How Mutations Reshape a Predicted Antibody Interface on a TusA-Related Sulfurtransferase

A binder for this site faces a mixed surface: exposed aromatic rings and small greasy patches lie among acidic and basic side chains. It must cover the first without leaving the second unpaired. The target is a TusA-related sulfurtransferase from Eubacteriales, and the binder is an antibody Fv made of a VH and a VL chain. Every structure and outcome below is a structure predictor's opinion of the interface; none was measured at the bench.

Target: MIQRRMTLDHPIGLHDVRKVVERIKNIGEGEELVIQMSSQDSFRAEGIFSVLDKKDYQWTAKGGHDGNDYYIVARKR

Starting design: VH: EVQLVESGGGLVQPGGSLRLSCAASGFKFYLSAMTWVRQAPGKGLEWVSYIDFASIVRYYADSVKGRFTISRDNSKNTLYLQMNSLRAEDTAVYYCARLSVDLRYGPKFVWGQGTLVTVSS VL: DIQMTQSPSSLSASVGDRVTITCQASQDIKKSINWYQQKPGKAPKLLIYDATSLQTGVPSRFSGSGSGTDFTFTISSLQPEDIATYYCQQYPSARYTFGQGTKVEIK

Residues are numbered sequentially along each chain, not by an antibody scheme. In the starting model, VH did most of the work. Its Tyr50 and Asp52 held target Ser42, Phe43 and Tyr70, and its Arg98 paired with target Glu46. Each round below applied its mutations to the reference, meaning the best design so far.

Round 1. The mutations were VH p.Ile56Trp, VH p.Gly106Glu and VL p.Ala94Leu. Ile56, in CDR-H2, packed against target Ala61, Lys62 and Tyr70, while Gly106 and Ala94 made only slight contact. Binding was evaluated for the trio, which was predicted to hurt it badly, so the reference stayed. Trp56 bonded to the backbone of Ala61 but lost Tyr70, Glu106 found no lasting partner, and Leu94 reached Gln40 and Phe43. The large indole was probably a poor fit where isoleucine had sat.

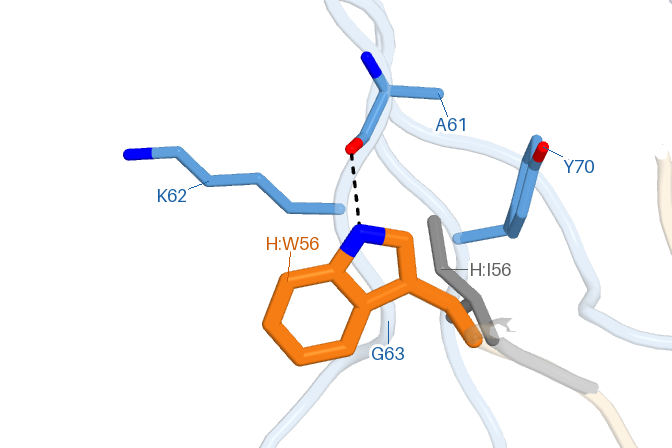
Close-up of VH p.Ile56Trp with target Ala61, Lys62, Gly63 and Tyr70; the old side chain is gray, the new one orange and the target blue. Throughout, dashed lines are the polar contacts of just the one model drawn; some don't hold up in repeat predictions, and the text doesn't count them.

Round 2. The mutations were VH p.Tyr50Leu, p.Asp52Thr and p.Tyr105Pro. Tyr50 hydrogen-bonded to target Ser42 and the backbone of Phe43 and packed against Phe43's ring; Asp52 bonded to Tyr70; Tyr105 used its own backbone to bond to Arg44. Relative to the running best, the triple mutant was predicted to weaken association with the target severely, and the reference stayed. The model could not place the variant reliably, so its new contacts cannot be read. One likely factor is that leucine's side chain cannot hydrogen-bond.

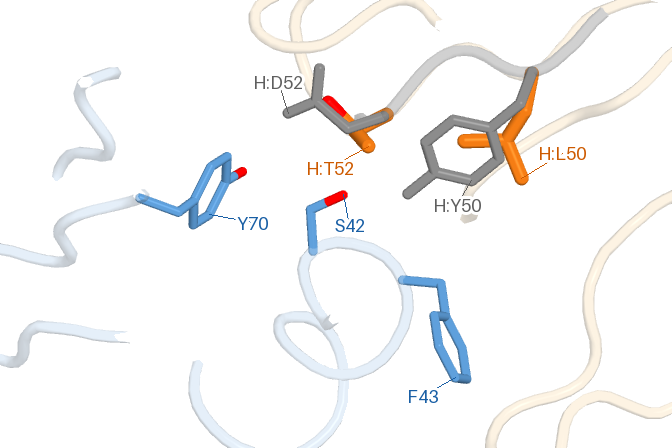
VH p.Tyr50Leu and p.Asp52Thr laid onto the earlier design's pose, with target Ser42, Phe43 and Tyr70.

Round 3. The mutations were VH p.Tyr50Ser, p.Ile56Tyr, p.Tyr59His and p.Val101Lys. Tyr50 and Ile56 held the contacts already described; Tyr59 and Val101 only grazed the target. The binder bearing these four was predicted to engage the target less tightly than the reference, which stayed. Ser50 still met Phe43 but lost both hydrogen bonds, perhaps because it is so much shorter. Tyr56 exchanged Tyr70 for Gly63, His59 met Phe43, and Lys101 held nothing.

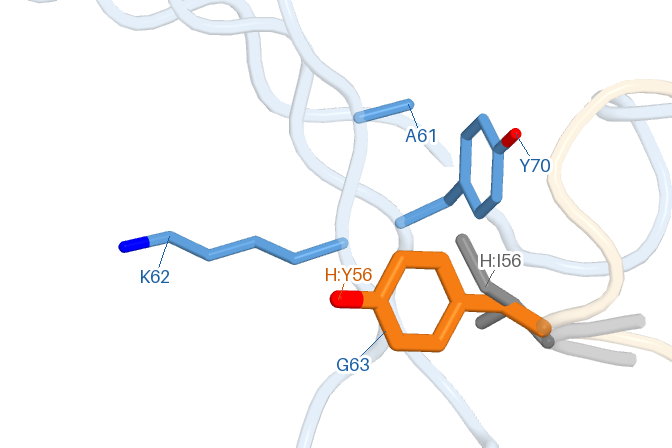
Close-up of VH p.Ile56Tyr with target Ala61, Lys62, Gly63 and Tyr70.

Round 4. The mutations were VL p.Ser32Tyr in CDR-L1 and VL p.Pro92Tyr in CDR-L3. Ser32 had no lasting contact, and Pro92 brushed target His10 and Gln40. For this variant the predicted affinity showed a large gain, and it became the new reference. Tyr32 packed against target Pro11 and Arg44; Tyr92 covered His10 and Pro11 while its backbone bonded to Arg44. Aromatic rings plausibly suit this patch of proline, histidine and arginine, though the two changes were not separated.

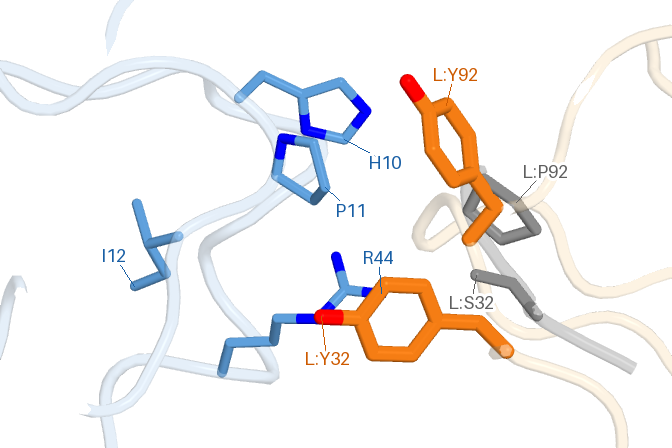
Close-up of VL p.Ser32Tyr and p.Pro92Tyr with target His10, Pro11, Ile12 and Arg44.

Round 5. The mutations were VH p.Tyr30Arg and p.Asp52Tyr. In the reference, Tyr30 hydrogen-bonded to target Asp53, and Asp52 bonded to and packed against Tyr70. With the reference as the point of comparison, the predicted outcome was a heavy loss, and the reference stayed. Arg30 made only slight contact with Asp53 despite its opposite charge. Tyr52 gained contacts with Ser42, Phe43 and Phe49, yet neighboring VH Phe53 let go of Phe49. The bulkier Tyr52 may have disturbed its surroundings, but the contacts alone do not explain the size of the loss.

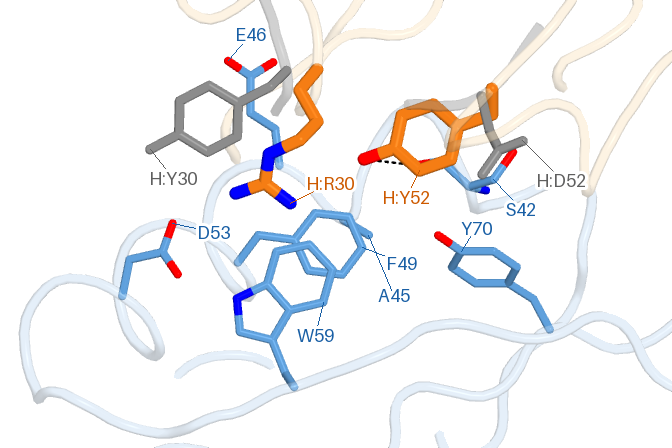
Close-up of VH p.Tyr30Arg and p.Asp52Tyr with target Ser42, Ala45, Glu46, Phe49, Asp53, Trp59 and Tyr70.

Round 6. The mutations were VH p.Arg98Lys and VL p.Tyr32Gly. Arg98, in CDR-H3, formed a salt bridge with target Glu46, and Tyr32 lay against Pro11 and Arg44. Binding-wise, the double mutant was predicted to be impaired, and the reference stayed. Neither new residue kept a lasting contact. Glycine has no side chain to replace the ring, a likely part of the cause, while lysine kept the positive charge but not the pairing.

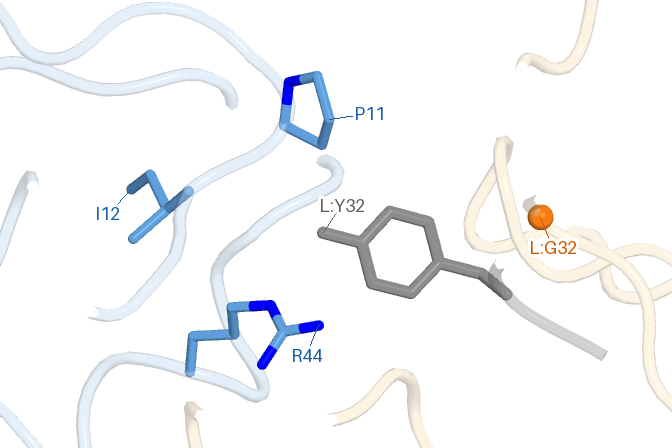
Close-up of VL p.Tyr32Gly with target Pro11, Ile12 and Arg44.

Round 7. The mutations were VH p.Asp52Ile, p.Ile56Leu, p.Asp102Gln and p.Arg104Leu. Asp52 and Ile56 both met target Tyr70, Asp102 touched Gly47, and Arg104 lay along Leu14, Val17 and Val51 while bonding to Ser50. Binding was evaluated for the set, which was predicted to harm it greatly; the reference stayed. Ile52 packed against Ser42, Phe49 and Tyr70 but, being nonpolar, could not restore the hydrogen bond, a probable cost. Leu56 and Gln102 lost their holds, and Leu104 kept only a trace of Leu14.

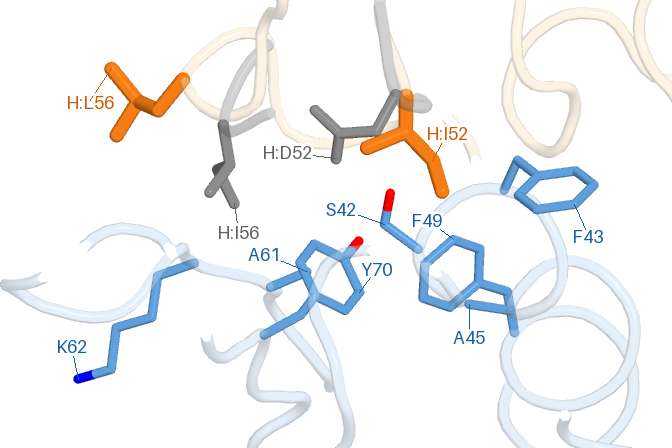
Close-up of VH p.Asp52Ile and p.Ile56Leu with target Ser42, Phe43, Ala45, Phe49, Ala61, Lys62 and Tyr70.

Round 8. The mutations were VL p.Tyr92Ser and p.Tyr96Phe. Tyr92 covered target His10 and Pro11 and bonded to Arg44 through its backbone; Tyr96 packed against Phe43. Relative to the running best, the pair was predicted to leave association with the target about the same, and the reference stayed. Ser92 kept the backbone bond but not the packing, while VL Lys30 moved onto Pro11. Phe96 still met Phe43, presumably because it keeps the aromatic ring.

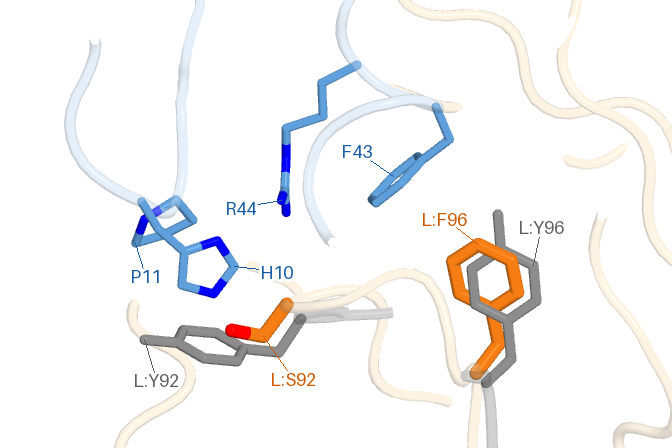
Close-up of VL p.Tyr92Ser and p.Tyr96Phe with target His10, Pro11, Phe43 and Arg44.

Round 9. The mutations were VH p.Leu31Met and p.Asp52Asn. Leu31, in CDR-H1, packed against target Ser50 and Trp59, and Asp52 held Tyr70. The binder bearing both was predicted to engage the target far less tightly than the reference, which stayed. Met31 moved to Glu46, Phe49 and Asp53; Asn52 kept its hydrogen bond to Tyr70 but not its packing. Losing the negative charge at position 52 may have mattered, though these contacts do not account for so large a drop.

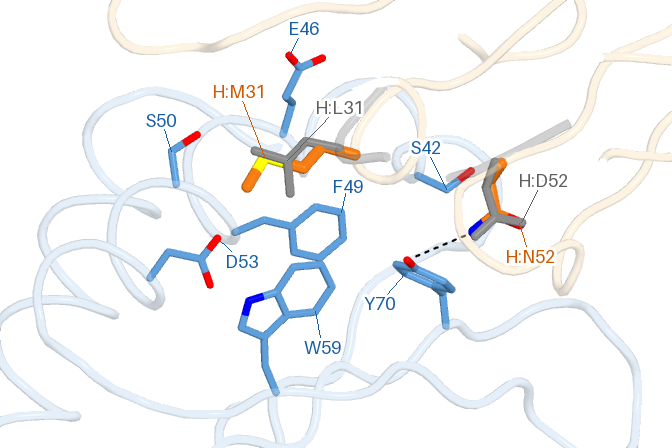
Close-up of VH p.Leu31Met and p.Asp52Asn with target Ser42, Glu46, Phe49, Ser50, Asp53, Trp59 and Tyr70.

Round 10. The mutations were VH p.Tyr50Arg, p.Ile56Arg and p.Arg104Gly, with VL p.Tyr96Leu. The old residues held, in turn, Ser42 and Phe43; Ala61, Lys62 and Tyr70; Leu14, Val17, Ser50 and Val51; and Phe43, all on the target. The predicted affinity showed a large loss, and the reference stayed. The model gave no dependable placement, so no new contacts can be described. Arg56 would bring positive charge toward target Lys62, one plausible problem among four changes.

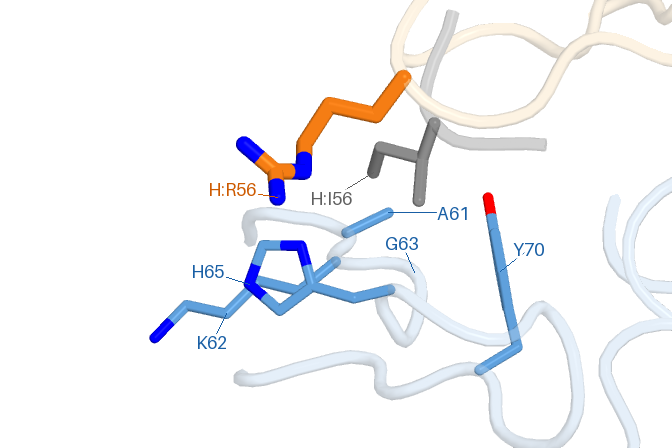
Close-up of VH p.Ile56Arg with target Ala61, Lys62, Gly63, His65 and Tyr70.

Round 11. The mutations were VH p.Tyr30Gly and p.Val101Tyr, with VL p.Tyr32Gln and p.Tyr92Arg. Tyr30 bonded to target Asp53, Val101 paired backbone to backbone with Phe43, and the two VL tyrosines covered the His10, Pro11 and Arg44 patch. Compared with the reference, the predicted outcome was a steep loss, and the reference stayed. Gly30 held nothing, Tyr101 kept only Arg44, and Gln32 bonded to Arg44. Arg92 kept Pro11 and backbone bonds to His10 and Arg44, but its positive charge probably sits poorly near Arg44.

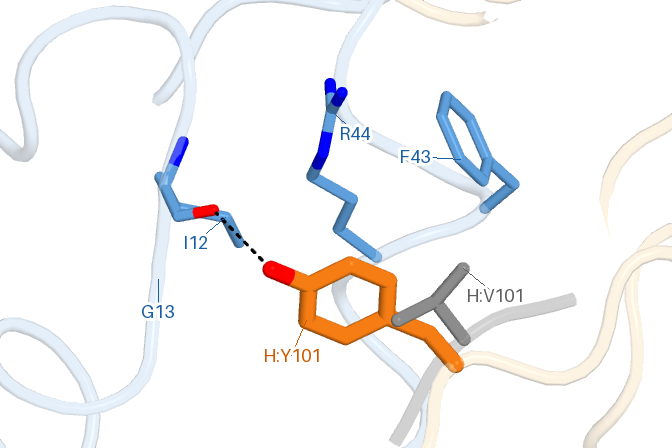
Close-up of VH p.Val101Tyr with target Ile12, Gly13, Phe43 and Arg44.

Round 12. The mutations were VH p.Tyr59Pro, p.Ser100Thr and p.Leu103Thr. Tyr59 grazed target Ser39 and Gln40, Ser100 bonded to Glu46 and the backbone of Phe43, and Leu103 packed against Ile12, Gly13, Val17 and Arg44. Binding-wise, the variant was predicted to be impaired, and the reference stayed. Pro59 lost touch, Thr100 only skimmed Glu46, and Thr103 met Leu14 alone. Threonine is smaller and less greasy than leucine, which may explain the thinner cover.

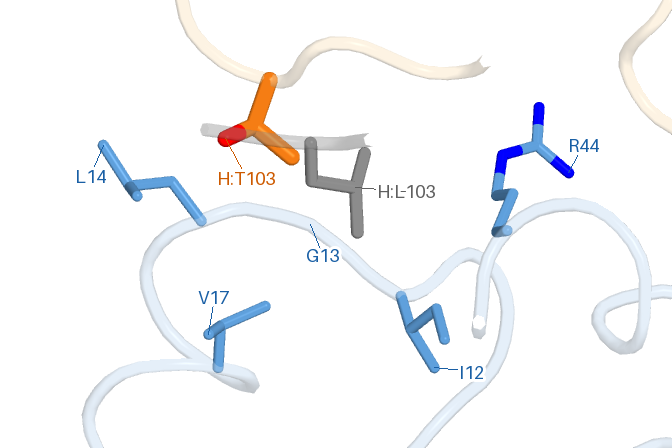
Close-up of VH p.Leu103Thr with target Ile12, Gly13, Leu14, Val17 and Arg44.

Round 13. The mutations were VH p.Leu31Ile and p.Leu103Glu, with VL p.Tyr91Ser and p.Ser93Ile. Leu31 met target Ser50 and Trp59, Leu103 lay against Arg44 and its neighbors, Tyr91 packed against Phe43, and Ser93 touched Gln40. Binding was evaluated for the four together, which were predicted to help it, and this variant became the new reference. Ile31 added Glu46 and Phe49, Ser91 hydrogen-bonded to Arg44, and Ile93 stayed on Gln40. Glu103 formed a salt bridge with Arg44, a sensible match of opposite charges, but no single change can be credited.

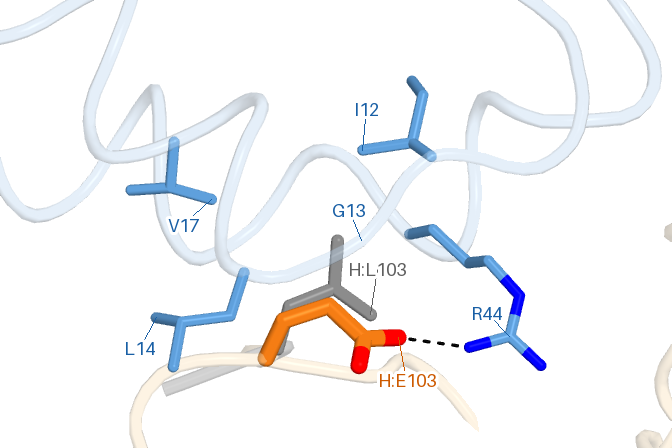
Close-up of VH p.Leu103Glu with target Ile12, Gly13, Leu14, Val17 and Arg44.

Round 14. The mutations were VH p.Ala54His and p.Tyr59Gln, with VL p.Ile93Ser. Ala54 brushed target Ala61, while Tyr59 and Ile93 both packed against Gln40. Relative to the running best, the trio was predicted to weaken association with the target severely, and the reference stayed. His54 made only faint contact, Gln59 none that lasted, and Ser93 merely skimmed Phe43 and Arg44. Losing two holds on Gln40 probably contributed.

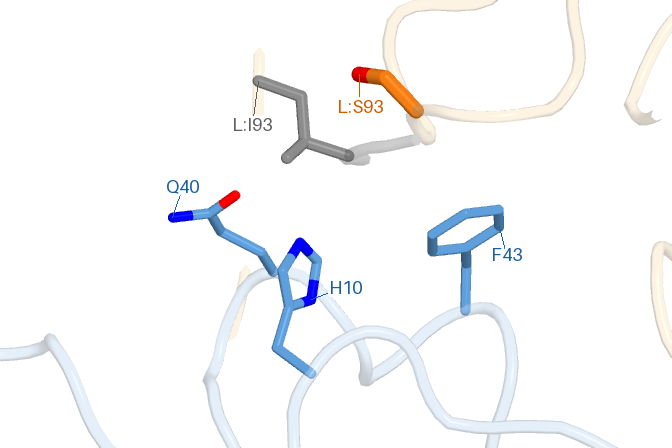
Close-up of VL p.Ile93Ser with target His10, Gln40 and Phe43.

Round 15. The mutations were VH p.Val101Phe and p.Asp102Ser. Val101 shared a backbone hydrogen bond with target Phe43 and packed there and on Arg44; Asp102 touched Gly47. The binder bearing both was predicted to engage the target less tightly than the reference, which stayed. Phe101 kept only Arg44, and Ser102 only skimmed Leu14. The larger side chain at 101 may have disturbed the backbone pairing, as Tyr101 may have earlier.

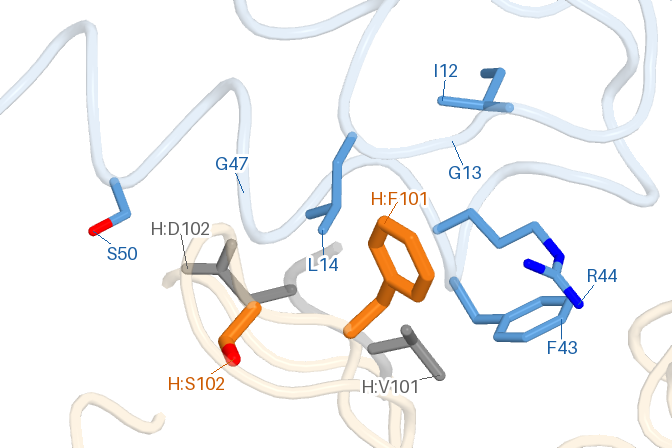
Close-up of VH p.Val101Phe and p.Asp102Ser with target Ile12, Gly13, Leu14, Phe43, Arg44, Gly47 and Ser50.

Round 16. The mutations were VH p.Phe53Asn, p.Leu99Ile and p.Arg104Gly. Phe53 packed against target Phe49 and Ala61, Leu99 grazed Phe43, and Arg104 lay along Leu14, Val17 and Val51 while bonding to Ser50. The predicted affinity showed a gain, and the variant became the new reference. Asn53 kept Phe49 and hydrogen-bonded to Tyr70, something phenylalanine's side chain could not do, which may have helped. Ile99 packed against Phe43, while Gly104 gave up nearly all its contacts; the three effects cannot be separated.

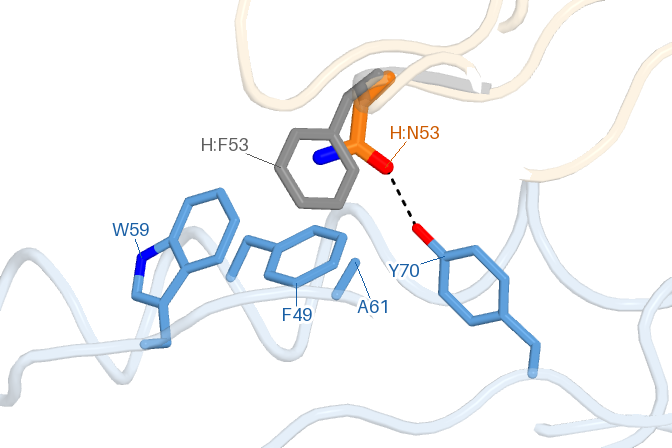
Close-up of VH p.Phe53Asn with target Phe49, Trp59, Ala61 and Tyr70.

Round 17. The mutations were VH p.Tyr50Asp and p.Gly104Val, with VL p.Ala94Val. Tyr50 held target Ser42 and Phe43, Gly104 skimmed Leu14, and Ala94 packed against Gln40 and Phe43 while pairing with Gln40 backbone to backbone. With the reference as the point of comparison, the predicted outcome was a loss, and the reference stayed. Asp50 still met Phe43 but made neither hydrogen bond, Val104 held nothing, and Val94 kept its packing without the backbone pairing. Aspartate, short and charged, is probably a weak stand-in for tyrosine against Phe43.

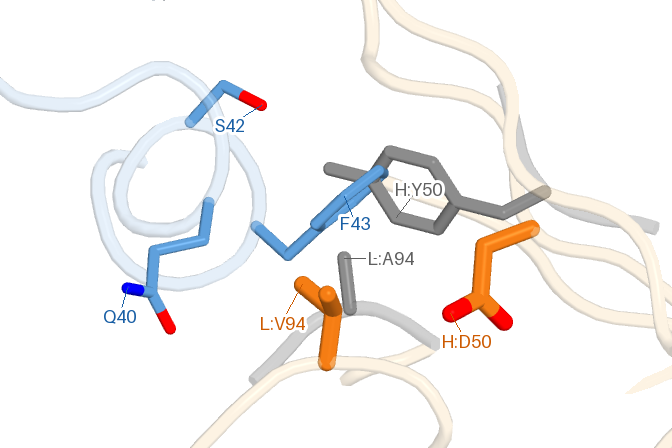
Close-up of VH p.Tyr50Asp and VL p.Ala94Val with target Gln40, Ser42 and Phe43.

Round 18. The mutations were VH p.Tyr30Gly, p.Ile31Ser and p.Asn53Tyr, with VL p.Tyr92Leu. Tyr30 held target Asp53 and Trp59; Ile31 packed against Glu46, Phe49, Ser50 and Trp59; Asn53 bonded to Tyr70; and Tyr92 covered His10 and Pro11. Binding-wise, the variant was predicted to be severely impaired, and the reference stayed. Gly30 held nothing and Ser31 made only faint contact, while Tyr53 gained Trp59 and Ala61, and Leu92 kept its packing. The lost greasy and aromatic cover in CDR-H1 is a likely factor.

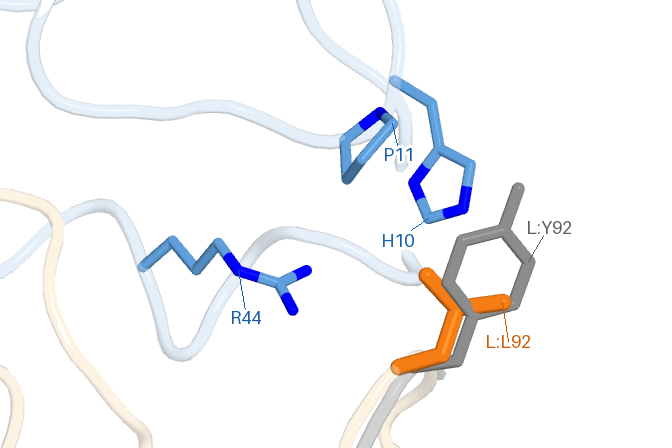
Close-up of VL p.Tyr92Leu with target His10, Pro11 and Arg44.

The design from round 16 therefore finished as the overall best, predicted to bind far more strongly than the starting design.

Final design: VH: EVQLVESGGGLVQPGGSLRLSCAASGFKFYISAMTWVRQAPGKGLEWVSYIDNASIVRYYADSVKGRFTISRDNSKNTLYLQMNSLRAEDTAVYYCARISVDEGYGPKFVWGQGTLVTVSS VL: DIQMTQSPSSLSASVGDRVTITCQASQDIKKYINWYQQKPGKAPKLLIYDATSLQTGVPSRFSGSGSGTDFTFTISSLQPEDIATYYCQQSYIARYTFGQGTKVEIK

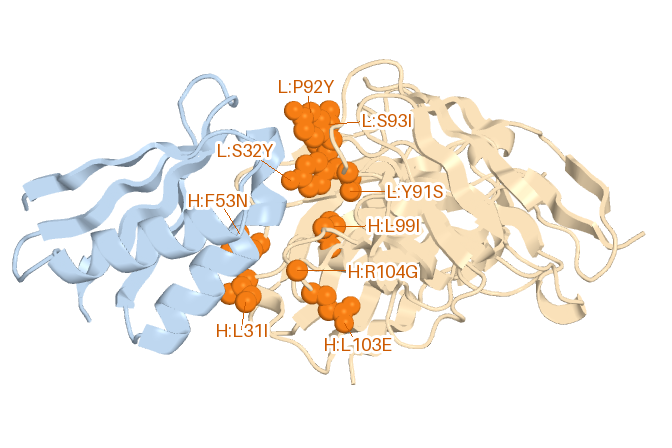
The whole final complex, with the target pale blue, the binder pale orange and the side chains that differ from the start shown as orange spheres.

What this target wants from a binder, as far as the predictions show, is a tyrosine at VH 50, where the ring meets target Phe43 and the side chain also hydrogen-bonds. Leucine, serine, arginine and aspartate there all came with losses. They favor aspartate at VH 52, facing Tyr70, and isoleucine at VH 56, beside Ala61, Lys62 and Tyr70; every substitute tried at either position also fared worse. Because those changes always had company, the pattern is suggestive, not proven.

In CDR-H1, the predictions favor tyrosine at VH 30 near Asp53 and a greasy, branched side chain at VH 31 against Phe49 and Trp59. Arg98 suits acidic Glu46. On VL, tyrosine at 32 suits Pro11 and Arg44, while position 92 looks more tolerant, since serine there, paired with a change at 96, held level. Glu103 arrived with a gain, but its salt bridge to Arg44 is absent from the final model, so its value remains uncertain.

The predictions advise against trading the polar or aromatic anchors of CDR-H2 for side chains that cannot do the same job, against enlarging VH 101, and against adding positive charge near Arg44 or Lys62. They also warn that more contacts need not mean tighter predicted binding: Tyr52 gained several and still came with a large loss.